# Fitting a nanobody to Ecdysone-induced gene 71Ea

Let's begin with a tryptophan. It sits on a loop of our target, the product of Ecdysone-induced gene 71Ea from Sophophora, in a site where the neighbouring helices mix oily and charged side chains.

Here is the target: MRLKTVLTIFFAISLTLVAGQDRDCDELARRCESCVRRLNNTIDRDLPLFNRECRQRTELSWRWRNVGRCELSKLNCLGWQSPMNCEDIAMRAGMERRRT

And here is our starting nanobody: QVQLQESGGGLVQAGGSLRLSCTTSGFTFIPFTMSWFRQAPGEEREFVGAIRVFDGGTDYADSVKGRFTISRDNAKNTFYLQMNSLKTEDTAVYYCAASNRFGFRMVKEEYYDYWGQGTQVTVSS

Predicted complex (target, then binder):
Amino acid sequence: MRLKTVLTIFFAISLTLVAGQDRDCDELARRCESCVRRLNNTIDRDLPLFNRECRQRTELSWRWRNVGRCELSKLNCLGWQSPMNCEDIAMRAGMERRRT
Amino acid sequence: QVQLQESGGGLVQAGGSLRLSCTTSGFTFIPFTMSWFRQAPGEEREFVGAIRVFDGGTDYADSVKGRFTISRDNAKNTFYLQMNSLKTEDTAVYYCAASNRFGFRMVKEEYYDYWGQGTQVTVSS
Repeated sequence: MRLKTVLTIFFAISLTLVAGQDRDCDELARRCESCVRRLNNTIDRDLPLFNRECRQRTELSWRWRNVGRCELSKLNCLGWQSPMNCEDIAMRAGMERRRT
Repeated sequence: QVQLQESGGGLVQAGGSLRLSCTTSGFTFIPFTMSWFRQAPGEEREFVGAIRVFDGGTDYADSVKGRFTISRDNAKNTFYLQMNSLKTEDTAVYYCAASNRFGFRMVKEEYYDYWGQGTQVTVSS
């Protein structure tokens, strides 16, 4: 599906299922950021337990960068066809891979 | 030695309430998703509901929405299924499950790596 859609996009830049898909997840993230900022709940915003856990699980492979609620929600939106573990999140968030 | 243990099952009259508990032990990590499934005799195991541990998001099967509530005790590695307005159709063995993953609609059995032994809930008319 995604491969065929990407190939089709090359000829029809102005409309795509992929562009619509990405646009929806960007909009979700923007709405999330507005709401989280207004509520100012640092635990819900910063996800300290999630980040601590994923940093530990990935410490041999990734330089973990903390992920906030809204970035996590966007990554979840973009990956809705399969569930994600910490390694998947690190990859999708563009974190730095360790060289060992 | 990862273990999930359900408790709280039993016999209850239709219209009544029951609260199931799932206690986790032996985990070296905090699961991302915890869920309840159920299986009636002669049926396939079906999704009841799930909670994403780190963001608190919940999801429920349509057949139980508004009647069942999943919650978690932050002080303990225990999560609950509160079942209200029980119907005879809710009679089943209830299983708790845990996953290292989370995502949109964690409704499939294959998404879960750890399972409890199950607890029987029987709703009489």

Every structure you will meet is predicted, and every effect on binding comes from a model's assessment of the interface, with nothing measured. Numbering runs sequentially along each chain and follows no antibody scheme.

At the outset, the binder's CDR1 lies against target F50, R57 and their neighbours. CDR2 meets target L49 and F50, while CDR3 covers the loop from W80 to N85 and nearby helical residues. This design is our first running best.

## 1. E110S

We swap a CDR3 glutamate for serine, E110S, and expect affinity to stay about level. Neither residue keeps a steady hold on the target, so this charge seems to matter little. We keep the starting design.

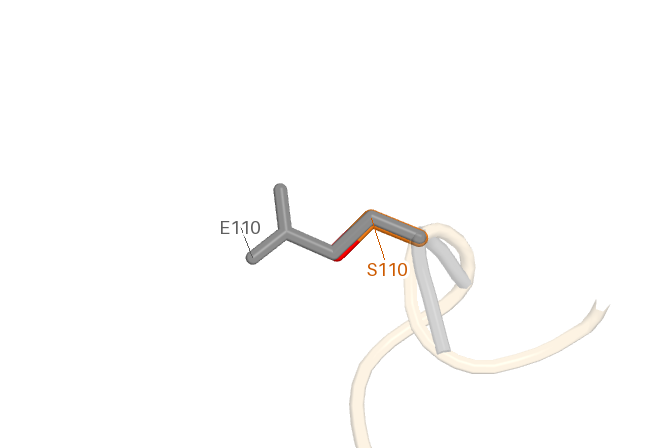
E110S, with the old binder laid onto the new pose, the old side chain gray and the new orange; target residues, blue elsewhere, are too distant to draw. Here and below, any dashes link polar atoms that lie close in one sampled model; the description keeps to bonds found in a majority of the models.

## 2. F29P and N100D

Together, F29P and N100D are expected to leave affinity much as it was. In CDR1, proline rests against target R57 as phenylalanine did. In CDR3, aspartate turns a glancing contact with R57 into a salt bridge. Pairing opposite charges does not guarantee a net gain, and we keep neither change.

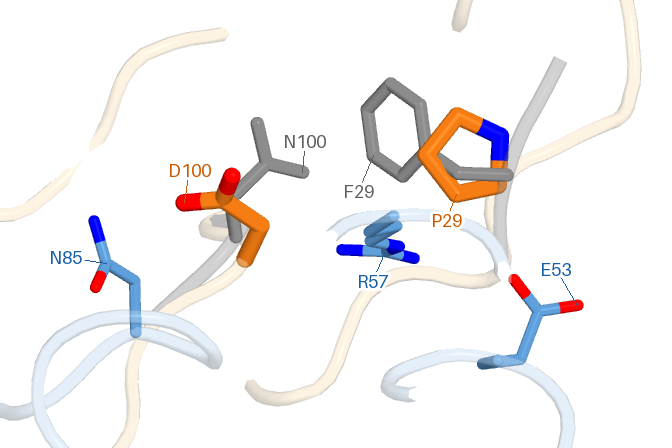
N100D and F29P with target E53, R57 and N85.

## 3. F32M

With F32M in CDR1, expected affinity hardly moves. Phenylalanine touches target F50, C54, N85 and C86, and methionine retains F50 and C86. A flexible hydrophobic chain can apparently stand in for the ring, but F32 stays.

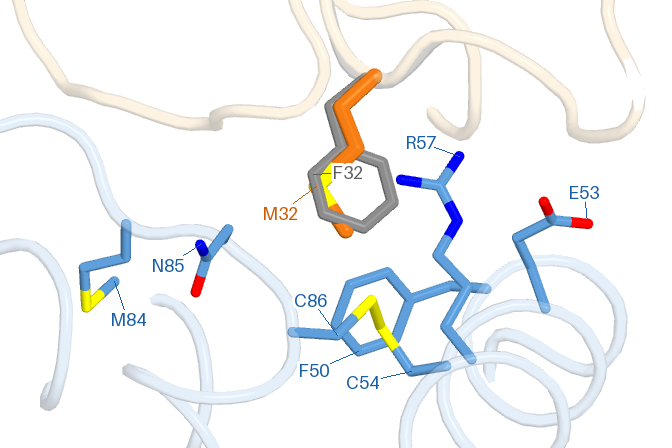
F32M among target F50, C54, N85 and C86.

## 4. I30L and F54M

This mutant combines I30L and F54M, with no appreciable effect expected on affinity. In CDR1, leucine preserves the backbone hydrogen bond to target R57 and adds contact with E53. In CDR2, methionine stays on target F50 while trading L49 for L72. These look like even exchanges, and neither is carried forward.

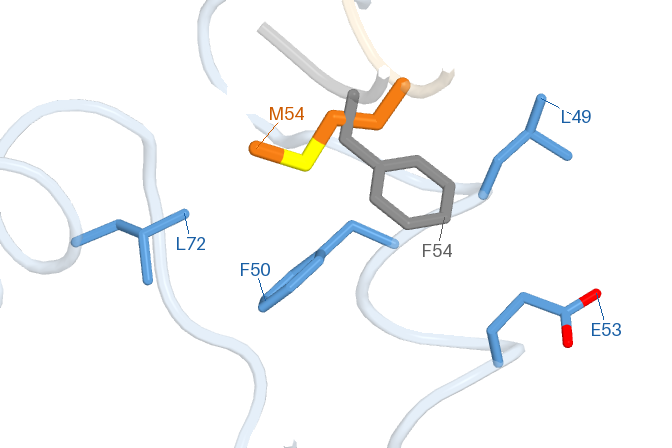
F54M with target L49, F50, E53 and L72.

## 5. F54W

F54W is expected to be roughly neutral for affinity. The larger ring leaves target L49 and F50 and settles against L72, perhaps replacing one hydrophobic contact with a comparable one. We keep phenylalanine.

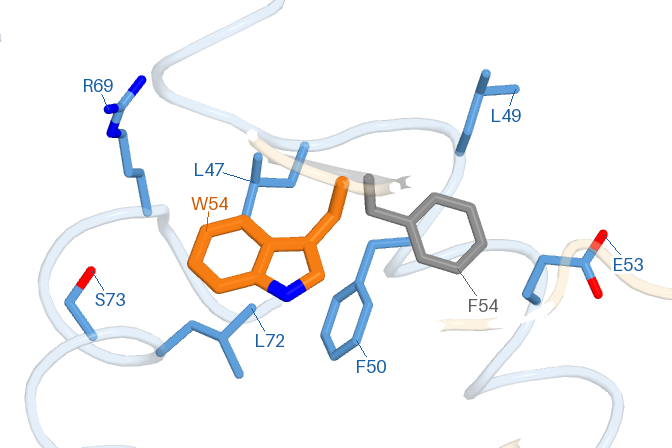
F54W near target L49, F50 and L72.

## 6. F29W and R101Y

Now take F29W with R101Y: expected affinity holds steady. Tryptophan still leans on target R57, and in CDR3 tyrosine lies along target P83, M84 and N85 just as arginine did. Both positions keep their partners, and the running best stands.

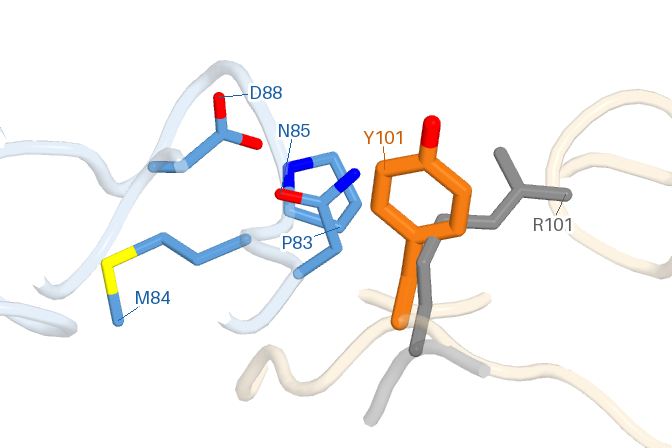
R101Y beside target P83, M84, N85 and D88.

## 7. Y111W

We expect essentially the same affinity from Y111W. Either CDR3 ring rests on target P83, a familiar pairing of aromatic and proline. Elsewhere, binder I30 loses its backbone hydrogen bond to target R57. The bigger ring offers no evident advantage, so tyrosine remains.

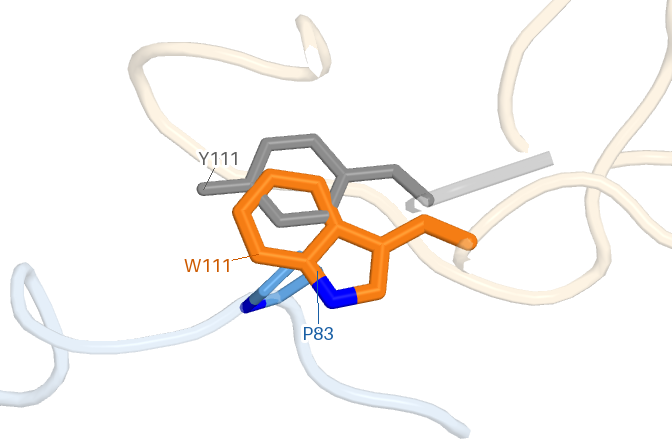
Y111W next to target P83.

## 8. N100W

N100W, in CDR3, is expected to reduce affinity. Asparagine only grazes target R57, M84 and N85, and the mutant cannot be placed reliably, so we have no new contacts to read. Since the small aspartate was tolerated alongside F29P, tryptophan may simply be too bulky. We discard it.

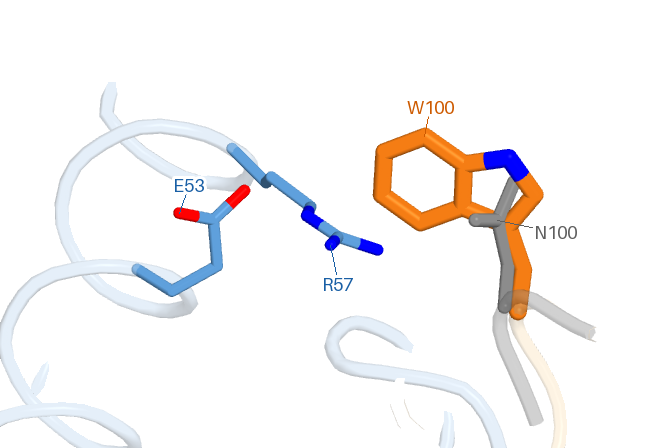
N100W laid onto the earlier design's pose, with target E53 and R57.

## 9. F29R and R101Y

Pairing F29R with R101Y is expected to enhance affinity. Binder R29 lies against target R57, as phenylalanine did, despite their like charges, and Y101 keeps to target P83, M84 and N85. Binder F104 gains packing against target S73 and N76, while binder F102 loses N76 and I89.

These contacts don't readily explain the gain. Mutant 6 also had Y101, so arginine beats tryptophan at position 29, though we can't tell whether it needs the tyrosine. Both changes enter the running best, where binder R52 now sits near the similarly positive target R69.

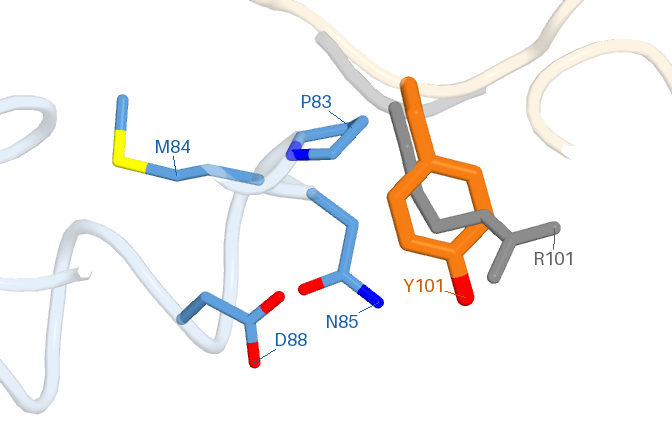
R101Y with target P83, M84, N85 and D88.

## 10. R52H

On that background, R52H in CDR2 leaves expected affinity about the same. Histidine removes the close approach of like charges at target R69 and only brushes F50. Relieving that repulsion seems insufficient here, and we retain R52.

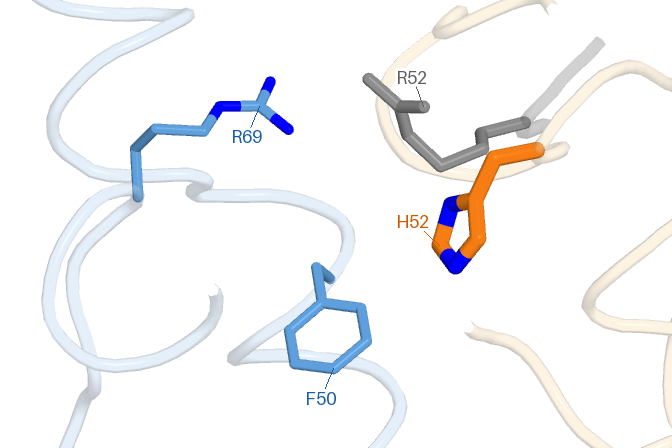
R52H with target F50 and R69.

## 11. I30P

Putting proline into CDR1, I30P, is expected to enhance affinity. The backbone hydrogen bond to target R57 survives, and the new contacts appear next door: binder R29 forms a salt bridge with target E53 and a hydrogen bond to Q56. Proline restricts the backbone, so it may hold the loop in a shape that presents the arginine well. This becomes the running best.

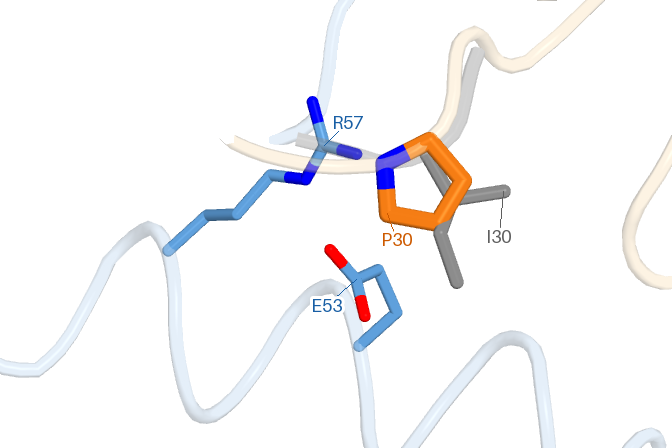
I30P beside target E53 and R57.

## 12. F54E and F104Y

F54E and F104Y together are expected to reduce affinity. Glutamate hydrogen-bonds to the backbone of target L49 and F50, but gives up the ring's contact with E53. In CDR3, tyrosine gains a hydrogen bond to target S73 while losing L72 and the backbone bond to N76. Binder D55 also approaches the negative target D44.

Placing a charge among oily residues may cost more than the new bonds repay, though we can't separate the changes. Both are dropped.

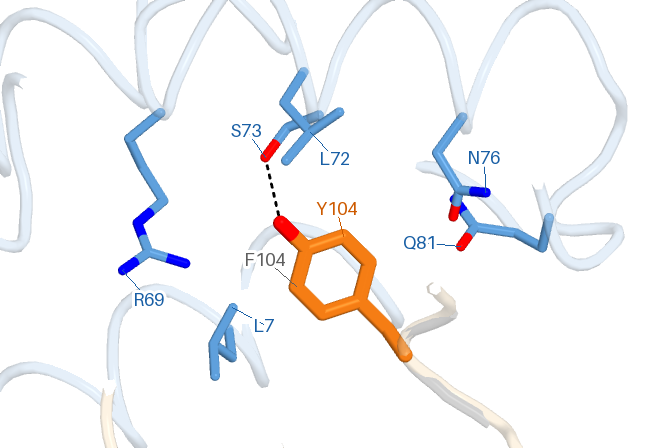
F104Y near target L72, S73 and N76, with the old binder laid onto the new pose.

## 13. F32I

We expect F32I to reduce affinity. In the running best, the ring nestles among target F50, E53, C54, R57 and C86, whereas isoleucine scarcely reaches C86. Recall that methionine was tolerated: the position probably needs reach as well as hydrophobicity. F32 stays.

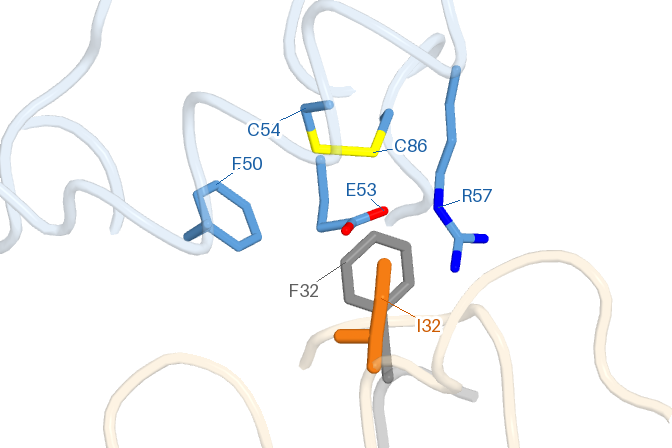
F32I among target F50, E53, C54, R57 and C86.

## 14. R52G and G57S

Two CDR2 changes, R52G and G57S, are expected to enhance affinity. Glycine at 52 removes the positive charge near target R69 and makes no lasting contact. Serine at 57 just skims R69, where glycine had no steady partner. Meanwhile, binder D55 gains a backbone hydrogen bond to R69, and binder F102 trades target L72 for N85 and I89.

Histidine at 52 also relieved the repulsion without a gain, so extra room or an altered loop shape may contribute. Neither change earns the credit alone, and both join the running best.

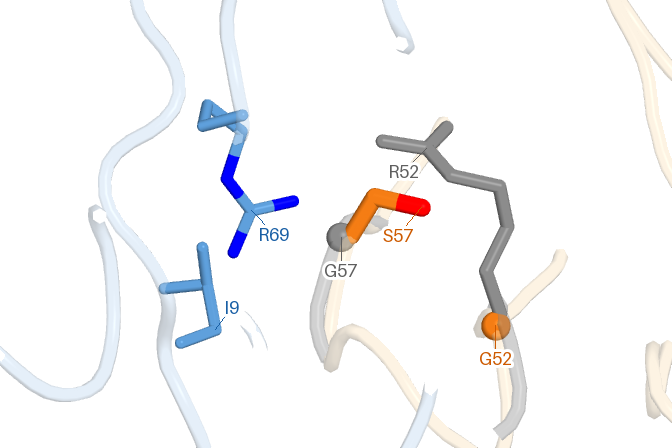
R52G and G57S with target I9 and R69, the old binder laid onto the new pose.

## 15. F32V and Y101F

Combining F32V with Y101F is expected to reduce affinity sharply. Valine loses the ring's packing around target F50 and C86, leaving only a faint touch on R57. F101 keeps tyrosine's partners, although binder F102 loses packing against target M84. Given F32I, the short valine is the likelier cause, but this mutant doesn't isolate it. We keep neither.

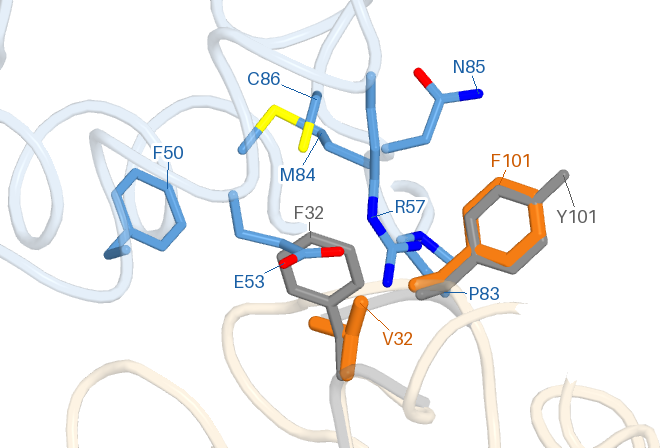
Y101F and F32V with target F50, R57, P83, M84, N85 and C86.

## 16. F54V

With F54V alone, we expect greatly reduced affinity. Valine still touches target L49 and F50, but loses E53 and the backbone-to-backbone hydrogen bond with F50. Beyond it, binder F32 loses target F50, and binder D55 its backbone bond to R69. Methionine and tryptophan were tolerated in the starting design, which suggests that a longer side chain helps seat this loop. F54 remains.

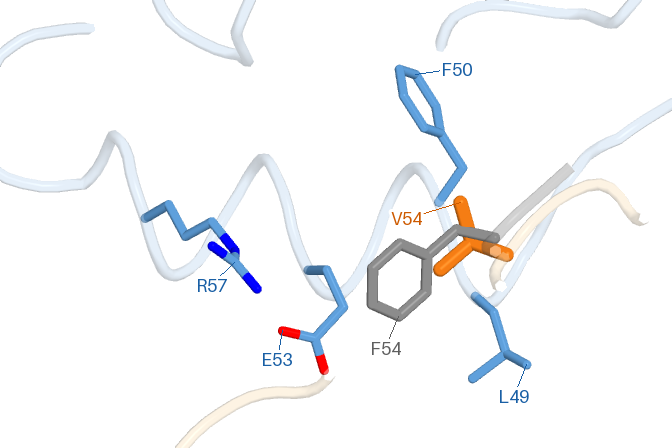
F54V with target L49, F50, E53 and R57.

## 17. D55Y and F102E

D55Y plus F102E is expected to reduce affinity by a wide margin. Tyrosine lies against target L47 and R69, but forfeits aspartate's salt bridge and backbone bond to R69. Glutamate preserves the backbone pairing with target M84 while losing the ring's packing on F50, M84, N85 and I89. Either loss could be costly, and we set both changes aside.

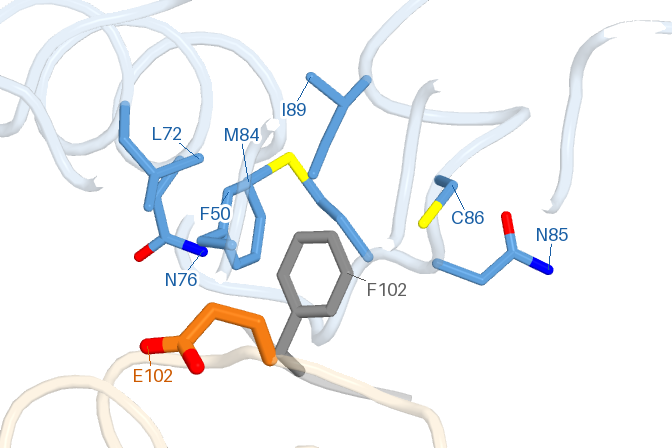
F102E among target F50, M84, N85 and I89.

## 18. D55E and G103D

For D55E with G103D, the expectation is much reduced affinity. The longer acid leaves target R69 for L47, L49 and the backbone of L49 and F50. In CDR3, where glycine hardly met target N76, aspartate hydrogen-bonds to it and presses on P83. The pose shifts, and binder F104 loses target W80. The new bonds may come at the expense of the overall fit, though either change could be responsible. Neither is kept.

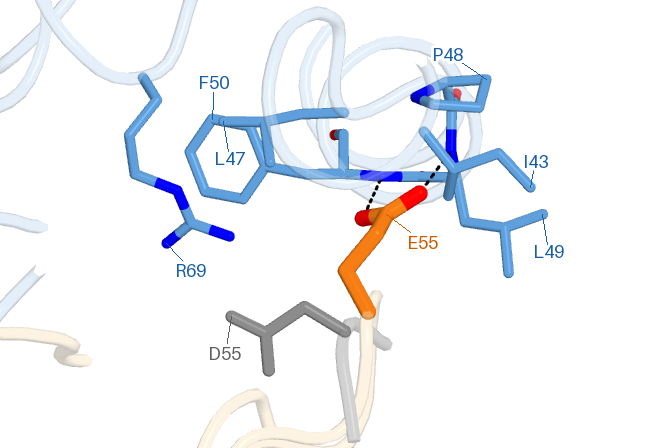
D55E with target L47, L49, F50 and R69, the old binder laid onto the new pose.

## What this target wants

Our best design is mutant 14, which carries F29R, I30P, R52G, G57S and R101Y. Its interface is confidently predicted, and its expected affinity is far above that of the start.

Here is its sequence: QVQLQESGGGLVQAGGSLRLSCTTSGFTRPPFTMSWFRQAPGEEREFVGAIGVFDGSTDYADSVKGRFTISRDNAKNTFYLQMNSLKTEDTAVYYCAASNYFGFRMVKEEYYDYWGQGTQVTVSS

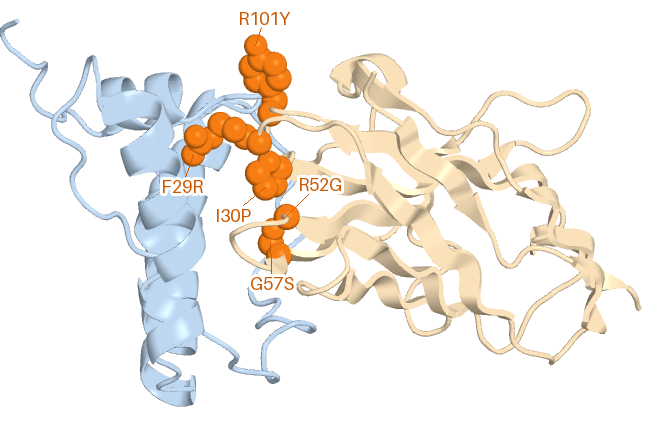
The final complex, with the target pale blue, the binder pale orange and side chains that differ from the start as orange spheres.

So what should you take away? The predictions favor large hydrophobic side chains around target F50, supplied by binder F32, F54 and F102, with F102 also pairing its backbone with target M84. Binder Y101, M106 and Y111 gather on target P83, and binder F104 meets C77 and our opening tryptophan, W80.

Around that core, they favor arginine at binder position 29, reaching target E53 and Q56, with proline at 30 beside it. In CDR2, they favor small residues, G52 and S57, together with an aspartate at 55 facing target R69.

They argue against short, branched side chains at binder positions 32 and 54, and against tryptophan at 100. Acids at 54, 102 or 103 and replacements for D55 also fare poorly, though we see those only in paired changes. Above all, the predictions favor preserving the hydrophobic core, even when giving it up would buy new hydrogen bonds.